User: What is the starting design, and how does it sit on its target?

The target, PTS sugar transporter subunit IIA from a candidate division KSB1 bacterium: MRLSEYLSESLILLDLNTESKTEAFRAMVSTLAHENMISEPHTFLKEVIAREEIEPTCVGHGIALPHARTQCVDRPVIIIARTKRGIPFTPIPKDRVHLIFMMGTPADAPNLYLQLLSQLCRLLHNGAFREQLLTATTSQEVLQLLSQEPECANMSLAAA

The starting binder: SRARRLVDRLISLDRRGQFTSEFKSLADQIHADPEALRLLERAAERSDDIYFAIRVARIELADQ

Predicted complex (target, then binder):
């Protein structure tokens, strides 16, 4: 299974300038709606916010993984936003986020959700891969990075 | 103490890159033990890779 199956250049926002995570989520969901990726944008936004309030999805290294299992999609959707300035996800300084991977998955396909979340986390644990995402200059470059089978990411997870 | 042993084991698995079901089980046990959680948080202050692994484990726990 590949993350690139659920991405496109129009779902990669390299220069998000929102100041709070709620504003960022709203901008990202608005883009999904504009691209006709979700059936009920207001509902999906509420679901993502509600999930974030249970346990924040920031994971350090400037990364957050906001998500929801939802009836608003028939297949997984992924949208990526990058922000030079950063957005605080919690009051902890380490939780300032520069790269957001928002995911929506069908409520009736929990295996797809788990597979995509696991794959995304394995890729993002790789420091070299994170640096490539942060320094990419075009959405096409980001899409190409995510379209490659992550042999380096798998090797990094296996290496001690 | 038991709390210290749980945290040391989790850190050991993380340093070997062994993000496995044992890692998740240890994270669950530490999360339920206030002393262990405090020790883990202090370790995560000194290592961004430990912080990442623990945050991912917490996200997976919250999604269950």
């Amino acid at each position: 299974m590949r993350l690139s199956e659920y991405l496109s250049e129009s779902l990669i926002l390299l220069d998000l300038n929102t100041e709070s995570k709620t504003e960022a989520f709203r901008a990202m969901v608005s883009t999904l709606a504009h691209e006709n990726m979700i059936s009920e944008p207001h509902t999906f936004l509420k679901e993502v916010i509600a999930r974030e309030e249970i346990e924040p999805t920031c994971v350090g290294h400037g990364i957050a993984l906001p998500h929801a299992r939802t009836q608003c999609v028939d297949r997984p959707v992924i949208i990526i936003a990058r922000t030079k300035r950063g957005i605080p996800f919690t009051p902890i300084p380490k939780d300032r986020v520069h790269l957001i991977f928002m995911m929506g998955t069908p409520a009736d396909a929990p295996n797809l959700y788990l597979q995509l979340l696991s794959q995304l986390c394995r890729l993002l644990h790789n420091g070299a891969f994170r640096e490539q995402l942060l320094t990419a200059t075009t959405s096409q470059e980001v899409l190409q990075l995510l379209s490659q089978e992550p042999e380096c990411a798998n090797m990094s997870l296996a290496a001690a | 103490s038991r709390a210290r042993r749980l945290v040391d084991r989790l850190i050991s698995l993380d340093r070997r890159g062994q993000f496995t079901s044992e890692f998740k089980s240890l994270a669950d046990q530490i999360h339920a033990d206030p002393e262990a959680l405090r020790l883990l948080e202090r370790a995560a202050e000194r290592s961004d890779d430990i912080y990442f692994a623990i945050r991912v484990a917490r996200i997976e726990l919250a999604d269950q």

Advisor: This 64-residue minibinder lays its fourth helix across the target. Near one end of that helix, binder Y51 and F52 flank target V59. In the middle, binder R55 meets the target's E55–V59 loop, and near the far end, binder D63 reaches target R51, H67 and Y113. All structures and effects described here are computed, not measured.

User: What happens with D48N and F52N together?

Advisor: Binder D48 forms a salt bridge with target K94 and touches H61, while F52 rests against target V59, H61, L124 and H125. The design ranks far worse than its parent, here the starting binder, and has no reliable placement. Losing a charge pair, a large nonpolar surface, or both could be responsible.

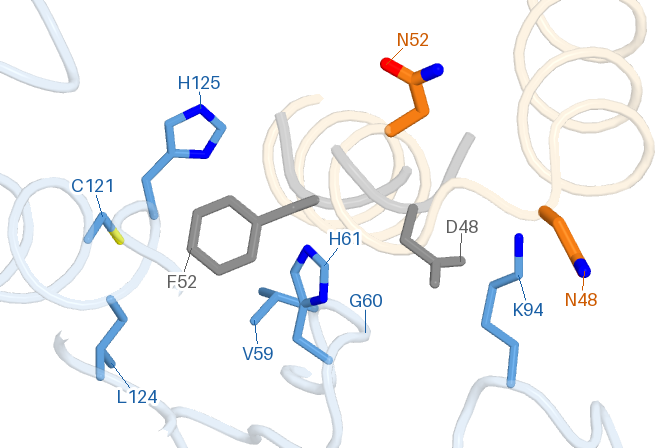
D48N and F52N overlaid on the parent's pose near target V59, H61 and K94, with old side chains gray, new ones orange and target residues blue. Throughout, dashed lines are the polar contacts of just the one model drawn; some don't hold up in repeat predictions, and the text doesn't count them.

User: And R16A with D49E?

Advisor: Binder R16 has no consistent contact, and D49 hydrogen-bonds to target H61. Predicted binding is about the same, so the parent stays. A16 just grazes target R122, and E49 brushes H61, H125 and R130. That hydrogen bond appears dispensable in this pairing.

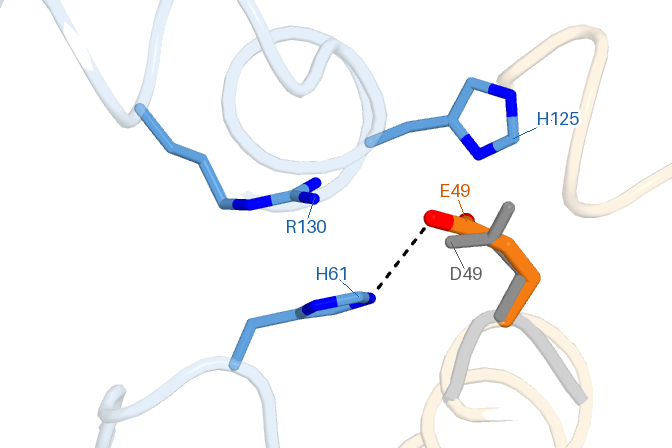
D49E beside target H61, H125 and R130.

User: How about F52H and V56L?

Advisor: These replace the ring lying on target V59 and L124 and the valine against target C121. The pair is predicted to impair binding severely, leaving the binder's position uncertain. Histidine may be too polar for this patch, or leucine too bulky for its space.

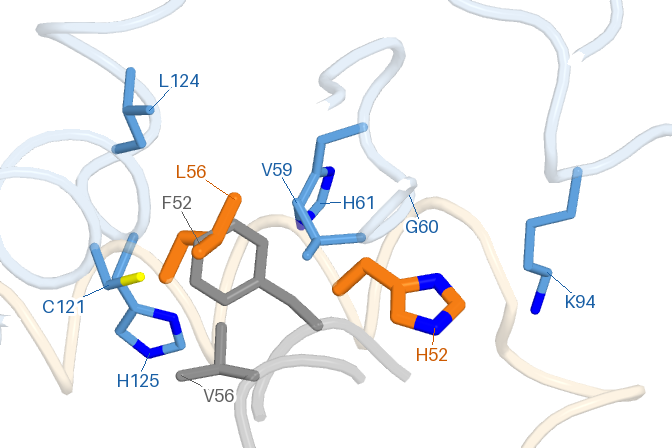
F52H and V56L overlaid on the parent's pose near target V59, H61, C121 and L124.

User: What do R58E and E60S do?

Advisor: Binder R58 lies against target E55, and E60 skims target L117. This design scores far below the parent, with no dependable binding mode. A glutamate at 58 could repel target E55, though the serine's share is unknown.

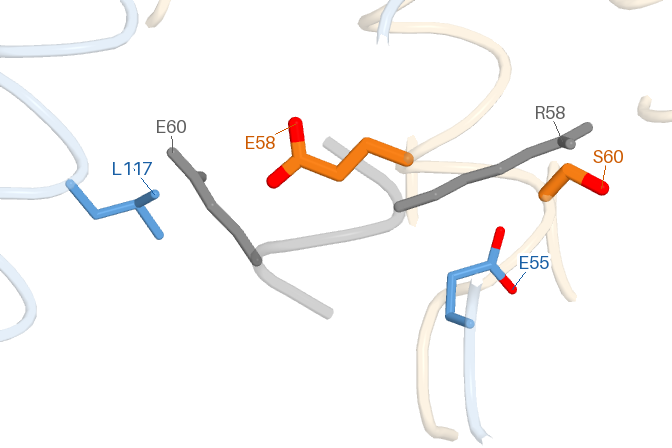
R58E and E60S overlaid on the parent's pose beside target E55 and L117.

User: What about F52I alone?

Advisor: Phenylalanine here spans target V59, H61, L124 and H125. The isoleucine design is expected to be a much weaker binder, and no convincing complex emerges. Isoleucine is nonpolar too, so the ring's size and flat shape probably matter.

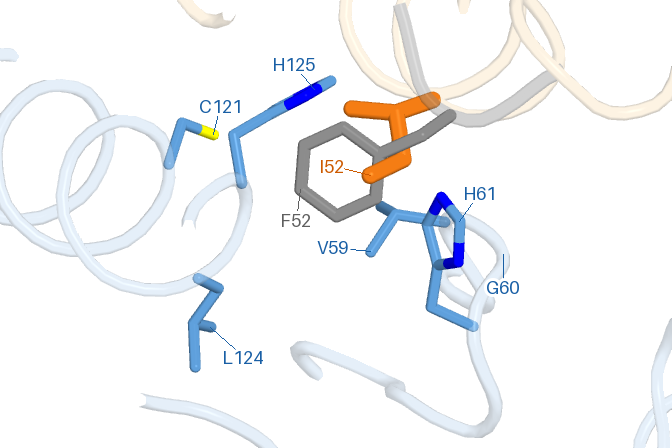
F52I among target V59, H61, L124 and H125.

User: How do Y51F and D63Q fare?

Advisor: Binder Y51 covers target V59, G60 and K94 and hydrogen-bonds to D95. Binder D63 pairs with target R51 and hydrogen-bonds to H67 and Y113. The design ranks far worse and lacks a trustworthy pose. One mutation removes a hydroxyl and the other a charge, and either loss might loosen an end of the helix.

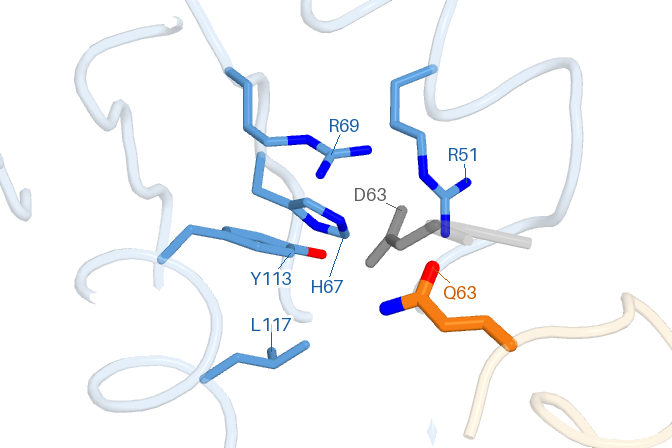
D63Q overlaid on the parent's pose near target R51, H67, R69 and Y113.

User: And Y51S by itself?

Advisor: This exchanges the ring on target V59, G60 and K94 for a short side chain. It is predicted to bind worse. S51 makes no lasting contact, binder A44 and D48 lose their bonds to target K94, and binder R55 switches its salt bridge from target E55 to D95. The tyrosine seems to hold its neighbours in place as well.

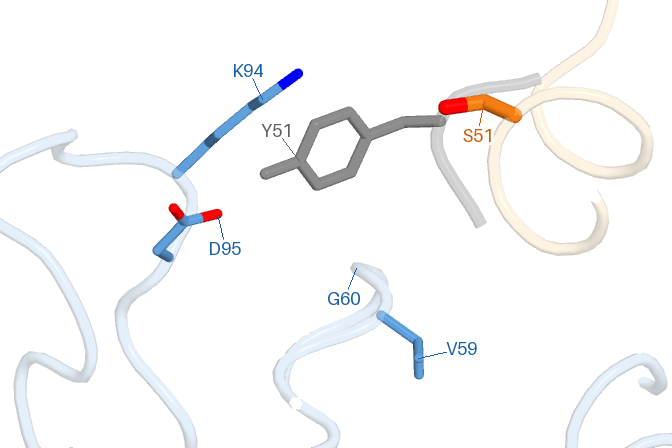
Y51S near target V59, G60, K94 and D95.

User: What does F52L give?

Advisor: Leucine replaces the ring between target V59, H61, L124 and H125. It scores far below the parent, with no well-defined docking. As with isoleucine, a smaller aliphatic group apparently cannot fill the patch as phenylalanine does.

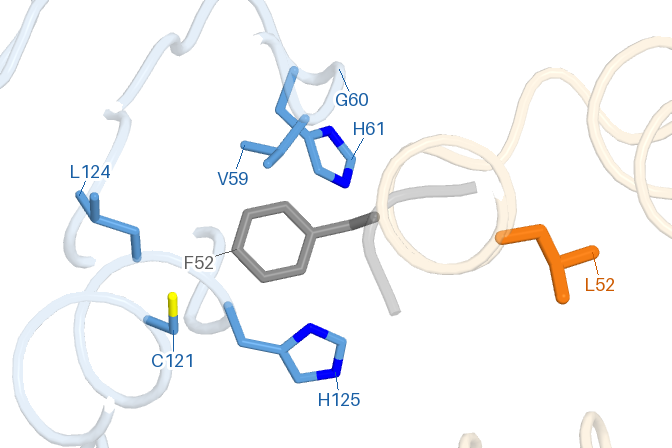
F52L overlaid on the parent's pose among target V59, H61, L124 and H125.

User: What about R55M?

Advisor: Binder R55 forms a salt bridge with target E55, hydrogen-bonds to the backbone of P56 and C58, and leans on V59. The mutation is predicted to impair binding greatly, and the pose becomes unreliable. Methionine offers a long chain but neither charge nor side-chain hydrogen-bond donors, which this loop likely needs.

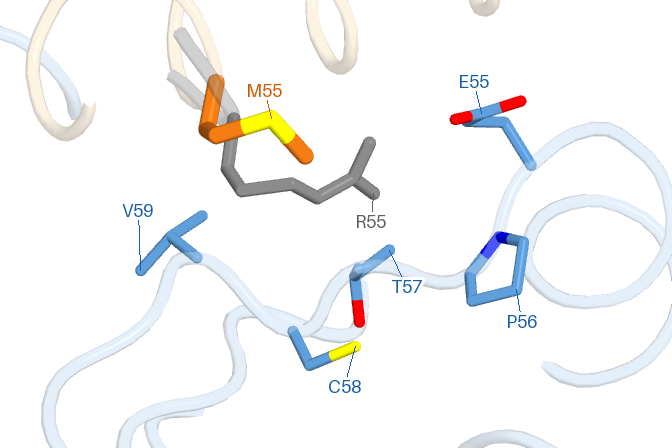
R55M beside the target loop from E55 to V59.

User: And R16L with I59V?

Advisor: Binder R16 has no regular partner, and I59 sits on target T57. The design ranks about level with the parent, which is retained. L16 finds no partner either, while the new valine keeps the T57 contact and gains a backbone hydrogen bond to target R51. Either branched side chain seems adequate at 59.

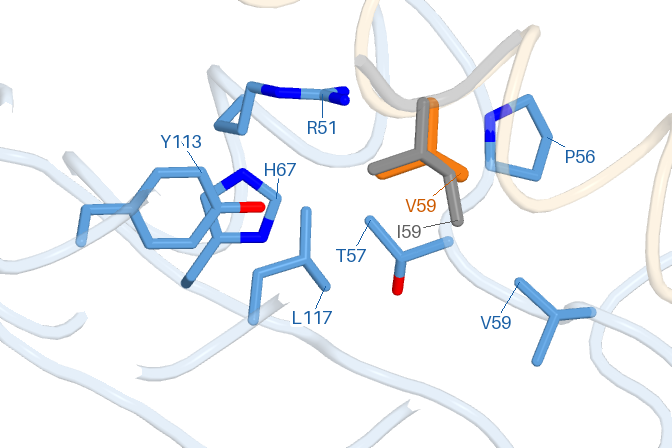
I59V near target R51, T57 and H67.

User: What comes of G17Q and K24F?

Advisor: Binder G17, in a loop, hardly reaches target L157, and K24, in helix 2, has no stable contact. The pair is predicted to improve binding, and this design becomes the parent. Q17 meets target H125 and F24 lies on L117. Binder F19 now touches target R122 and H125 and makes a backbone hydrogen bond to S118, although binder A44 loses its bond to K94. A broader interface along this target helix plausibly explains the gain, but neither mutation can be credited alone.

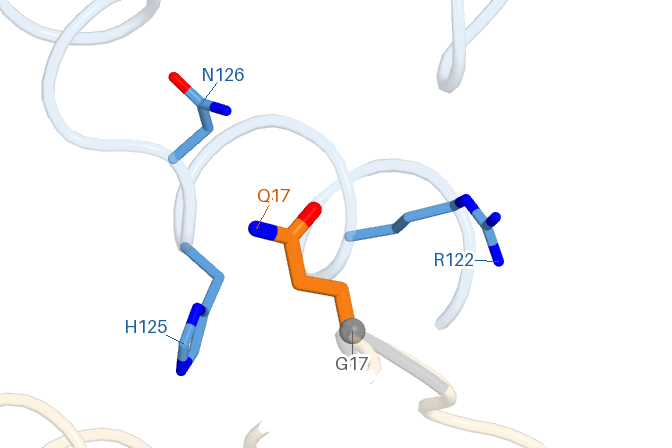
G17Q near target R122, H125 and N126, with the old binder overlaid on the new pose.

User: What does S47D do to that parent?

Advisor: Binder S47, in the loop just before helix 4, has no persistent target contact. The design scores far above the parent and takes its place. D47 has no persistent contact either, so contacts do not explain the result. Aspartate might stabilize the start of the helix or suit the positive charge of target K94, but both ideas are speculative.

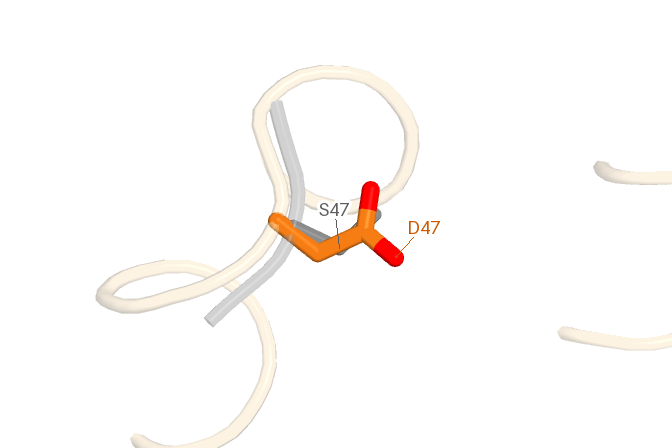
S47D, with no target residue close enough to be drawn.

User: How about A44K and R58M?

Advisor: Binder A44 only brushes target K94, while R58 now forms a salt bridge with target E55. This design is expected to be a far weaker binder. K44 makes a backbone hydrogen bond to K94, and M58 still touches E55 but cannot pair with its charge. Both designs that remove R58 fare poorly, suggesting its charge matters, though each carries a second mutation.

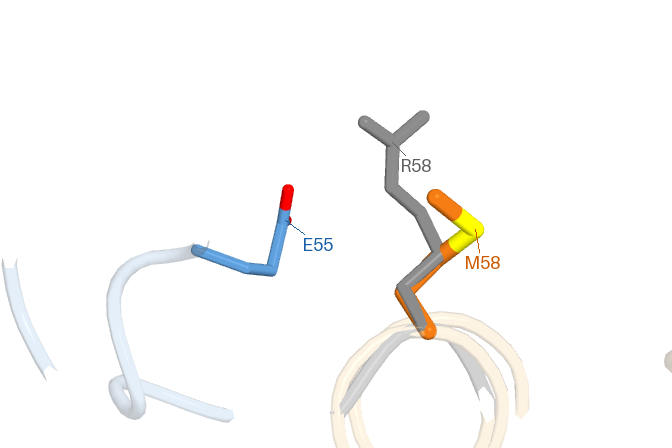
R58M beside target E55.

User: And E60Y?

Advisor: In this parent, binder E60 makes only glancing contact with target L114. The tyrosine design ranks far worse. Y60 nestles against target Y113, L114 and L117, and a few other contacts appear. However, binder Y51 loses target V59 and D95, and binder D14 loses a backbone hydrogen bond to H125. The bulky ring may shift the binder, buying local packing at the expense of contacts elsewhere.

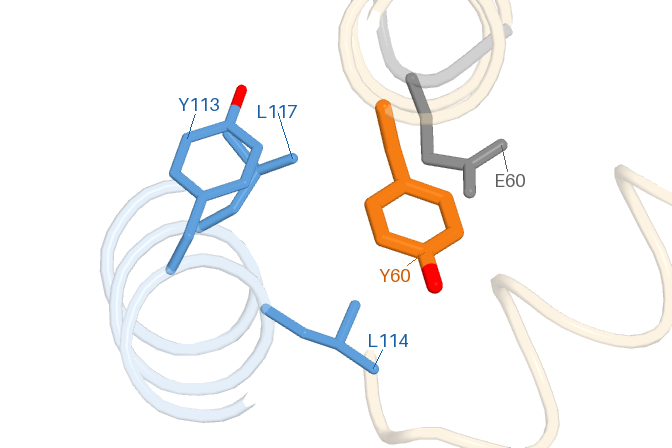
E60Y near target Y113, L114 and L117.

User: What happens with D14A and Q17G?

Advisor: Binder D14 hydrogen-bonds to target H125 through its side chain and backbone, and Q17 lies against R122 and H125. The design is predicted to bind better, and it becomes the parent. A14 and the restored G17 touch the target only lightly, binder F19 loses R122, and binder D49 stops resting on H125. These losses do not explain the gain, but Q17 appears unnecessary alongside A14.

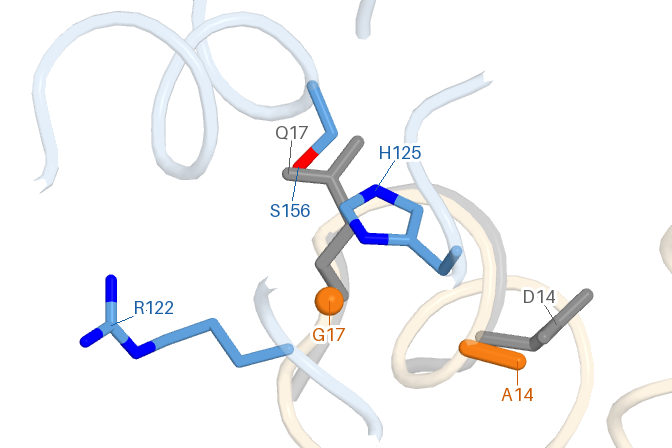
D14A and Q17G near target R122, H125 and S156.

User: What about R15K with F19I?

Advisor: The backbone of binder R15 hydrogen-bonds to target H125. Binder F19 rests on target C121 and H125, its backbone bonded to S118. This design scores below the parent. I19 keeps S118 and C121 but loses H125, which K15 scarcely reaches, while binder D63 gains a backbone bond to target R69. A looser hold on H125, from either mutation, is a likely cause.

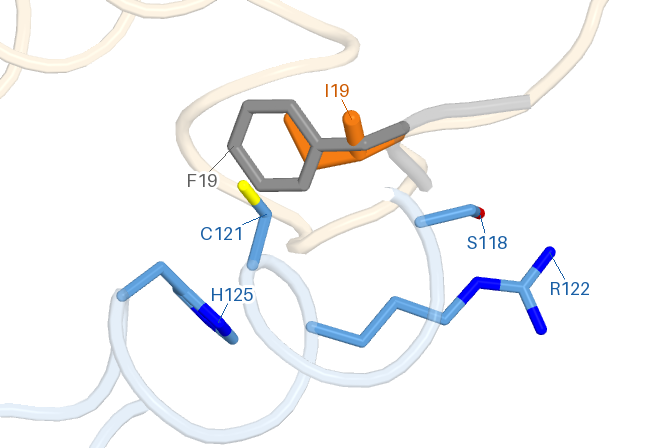
F19I beside target S118, C121, R122 and H125.

User: And A27I with Y51M?

Advisor: Binder A27 has no regular target contact, while Y51 covers target V59, G60 and K94 and bonds to D95. The pair is predicted to impair binding. I27 stays clear of the target, and M51 merely grazes K94. Binder D48 loses its salt bridge, and binder R55 leaves target E55 and P56 for D95, close to the like charge of K94. The resemblance to Y51S points toward the missing tyrosine, though A27I may contribute.

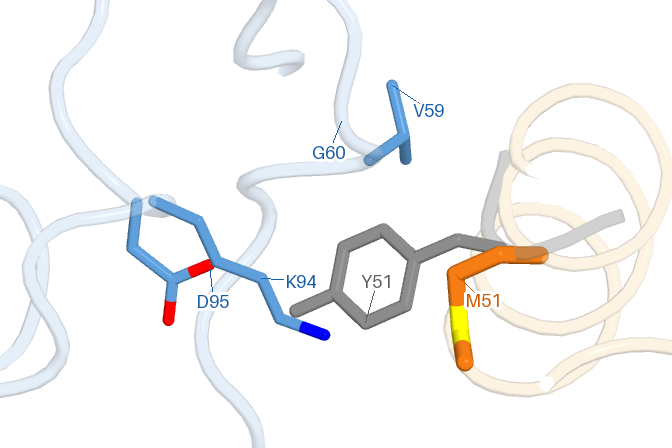
Y51M near target V59, G60, K94 and D95.

User: Which design is best overall?

Advisor: It is the one carrying D14A, K24F and S47D, with position 17 back to glycine. It ranks far better than the start, and its interface is predicted with confidence.

Its sequence: SRARRLVDRLISLARRGQFTSEFFSLADQIHADPEALRLLERAAERDDDIYFAIRVARIELADQ

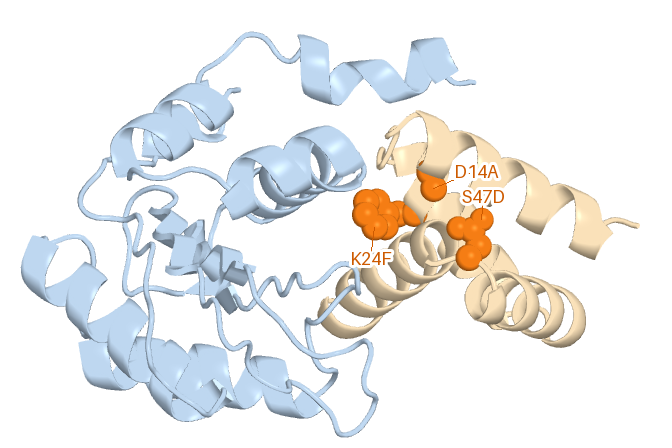
The final complex, with the target pale blue, the binder pale orange and side chains that differ from the start as orange spheres.

User: So what does this target want from a binder?

Advisor: The predictions favor a helix presenting phenylalanine at 52 to the target's V59, H61, L124 and H125 patch, arginine at 55 to the E55 loop, and tyrosine at 51 to K94 and D95. Single mutations support all three. Binder D48, R58 and D63 complement target K94, E55 and R51 respectively, but evidence for them comes only from paired mutations.

The best design adds aromatic packing from binder F19 and F24 along the target's L114–H125 helix, and aspartate at 47 is favored despite lacking a direct contact. Positions 16, 49 and 59 appear tolerant of the changes tried. The predictions argue against aliphatic or polar replacements for F52, shrinking Y51, removing the charges at 55 or 58, and placing a bulky ring at 60, even where it adds contacts.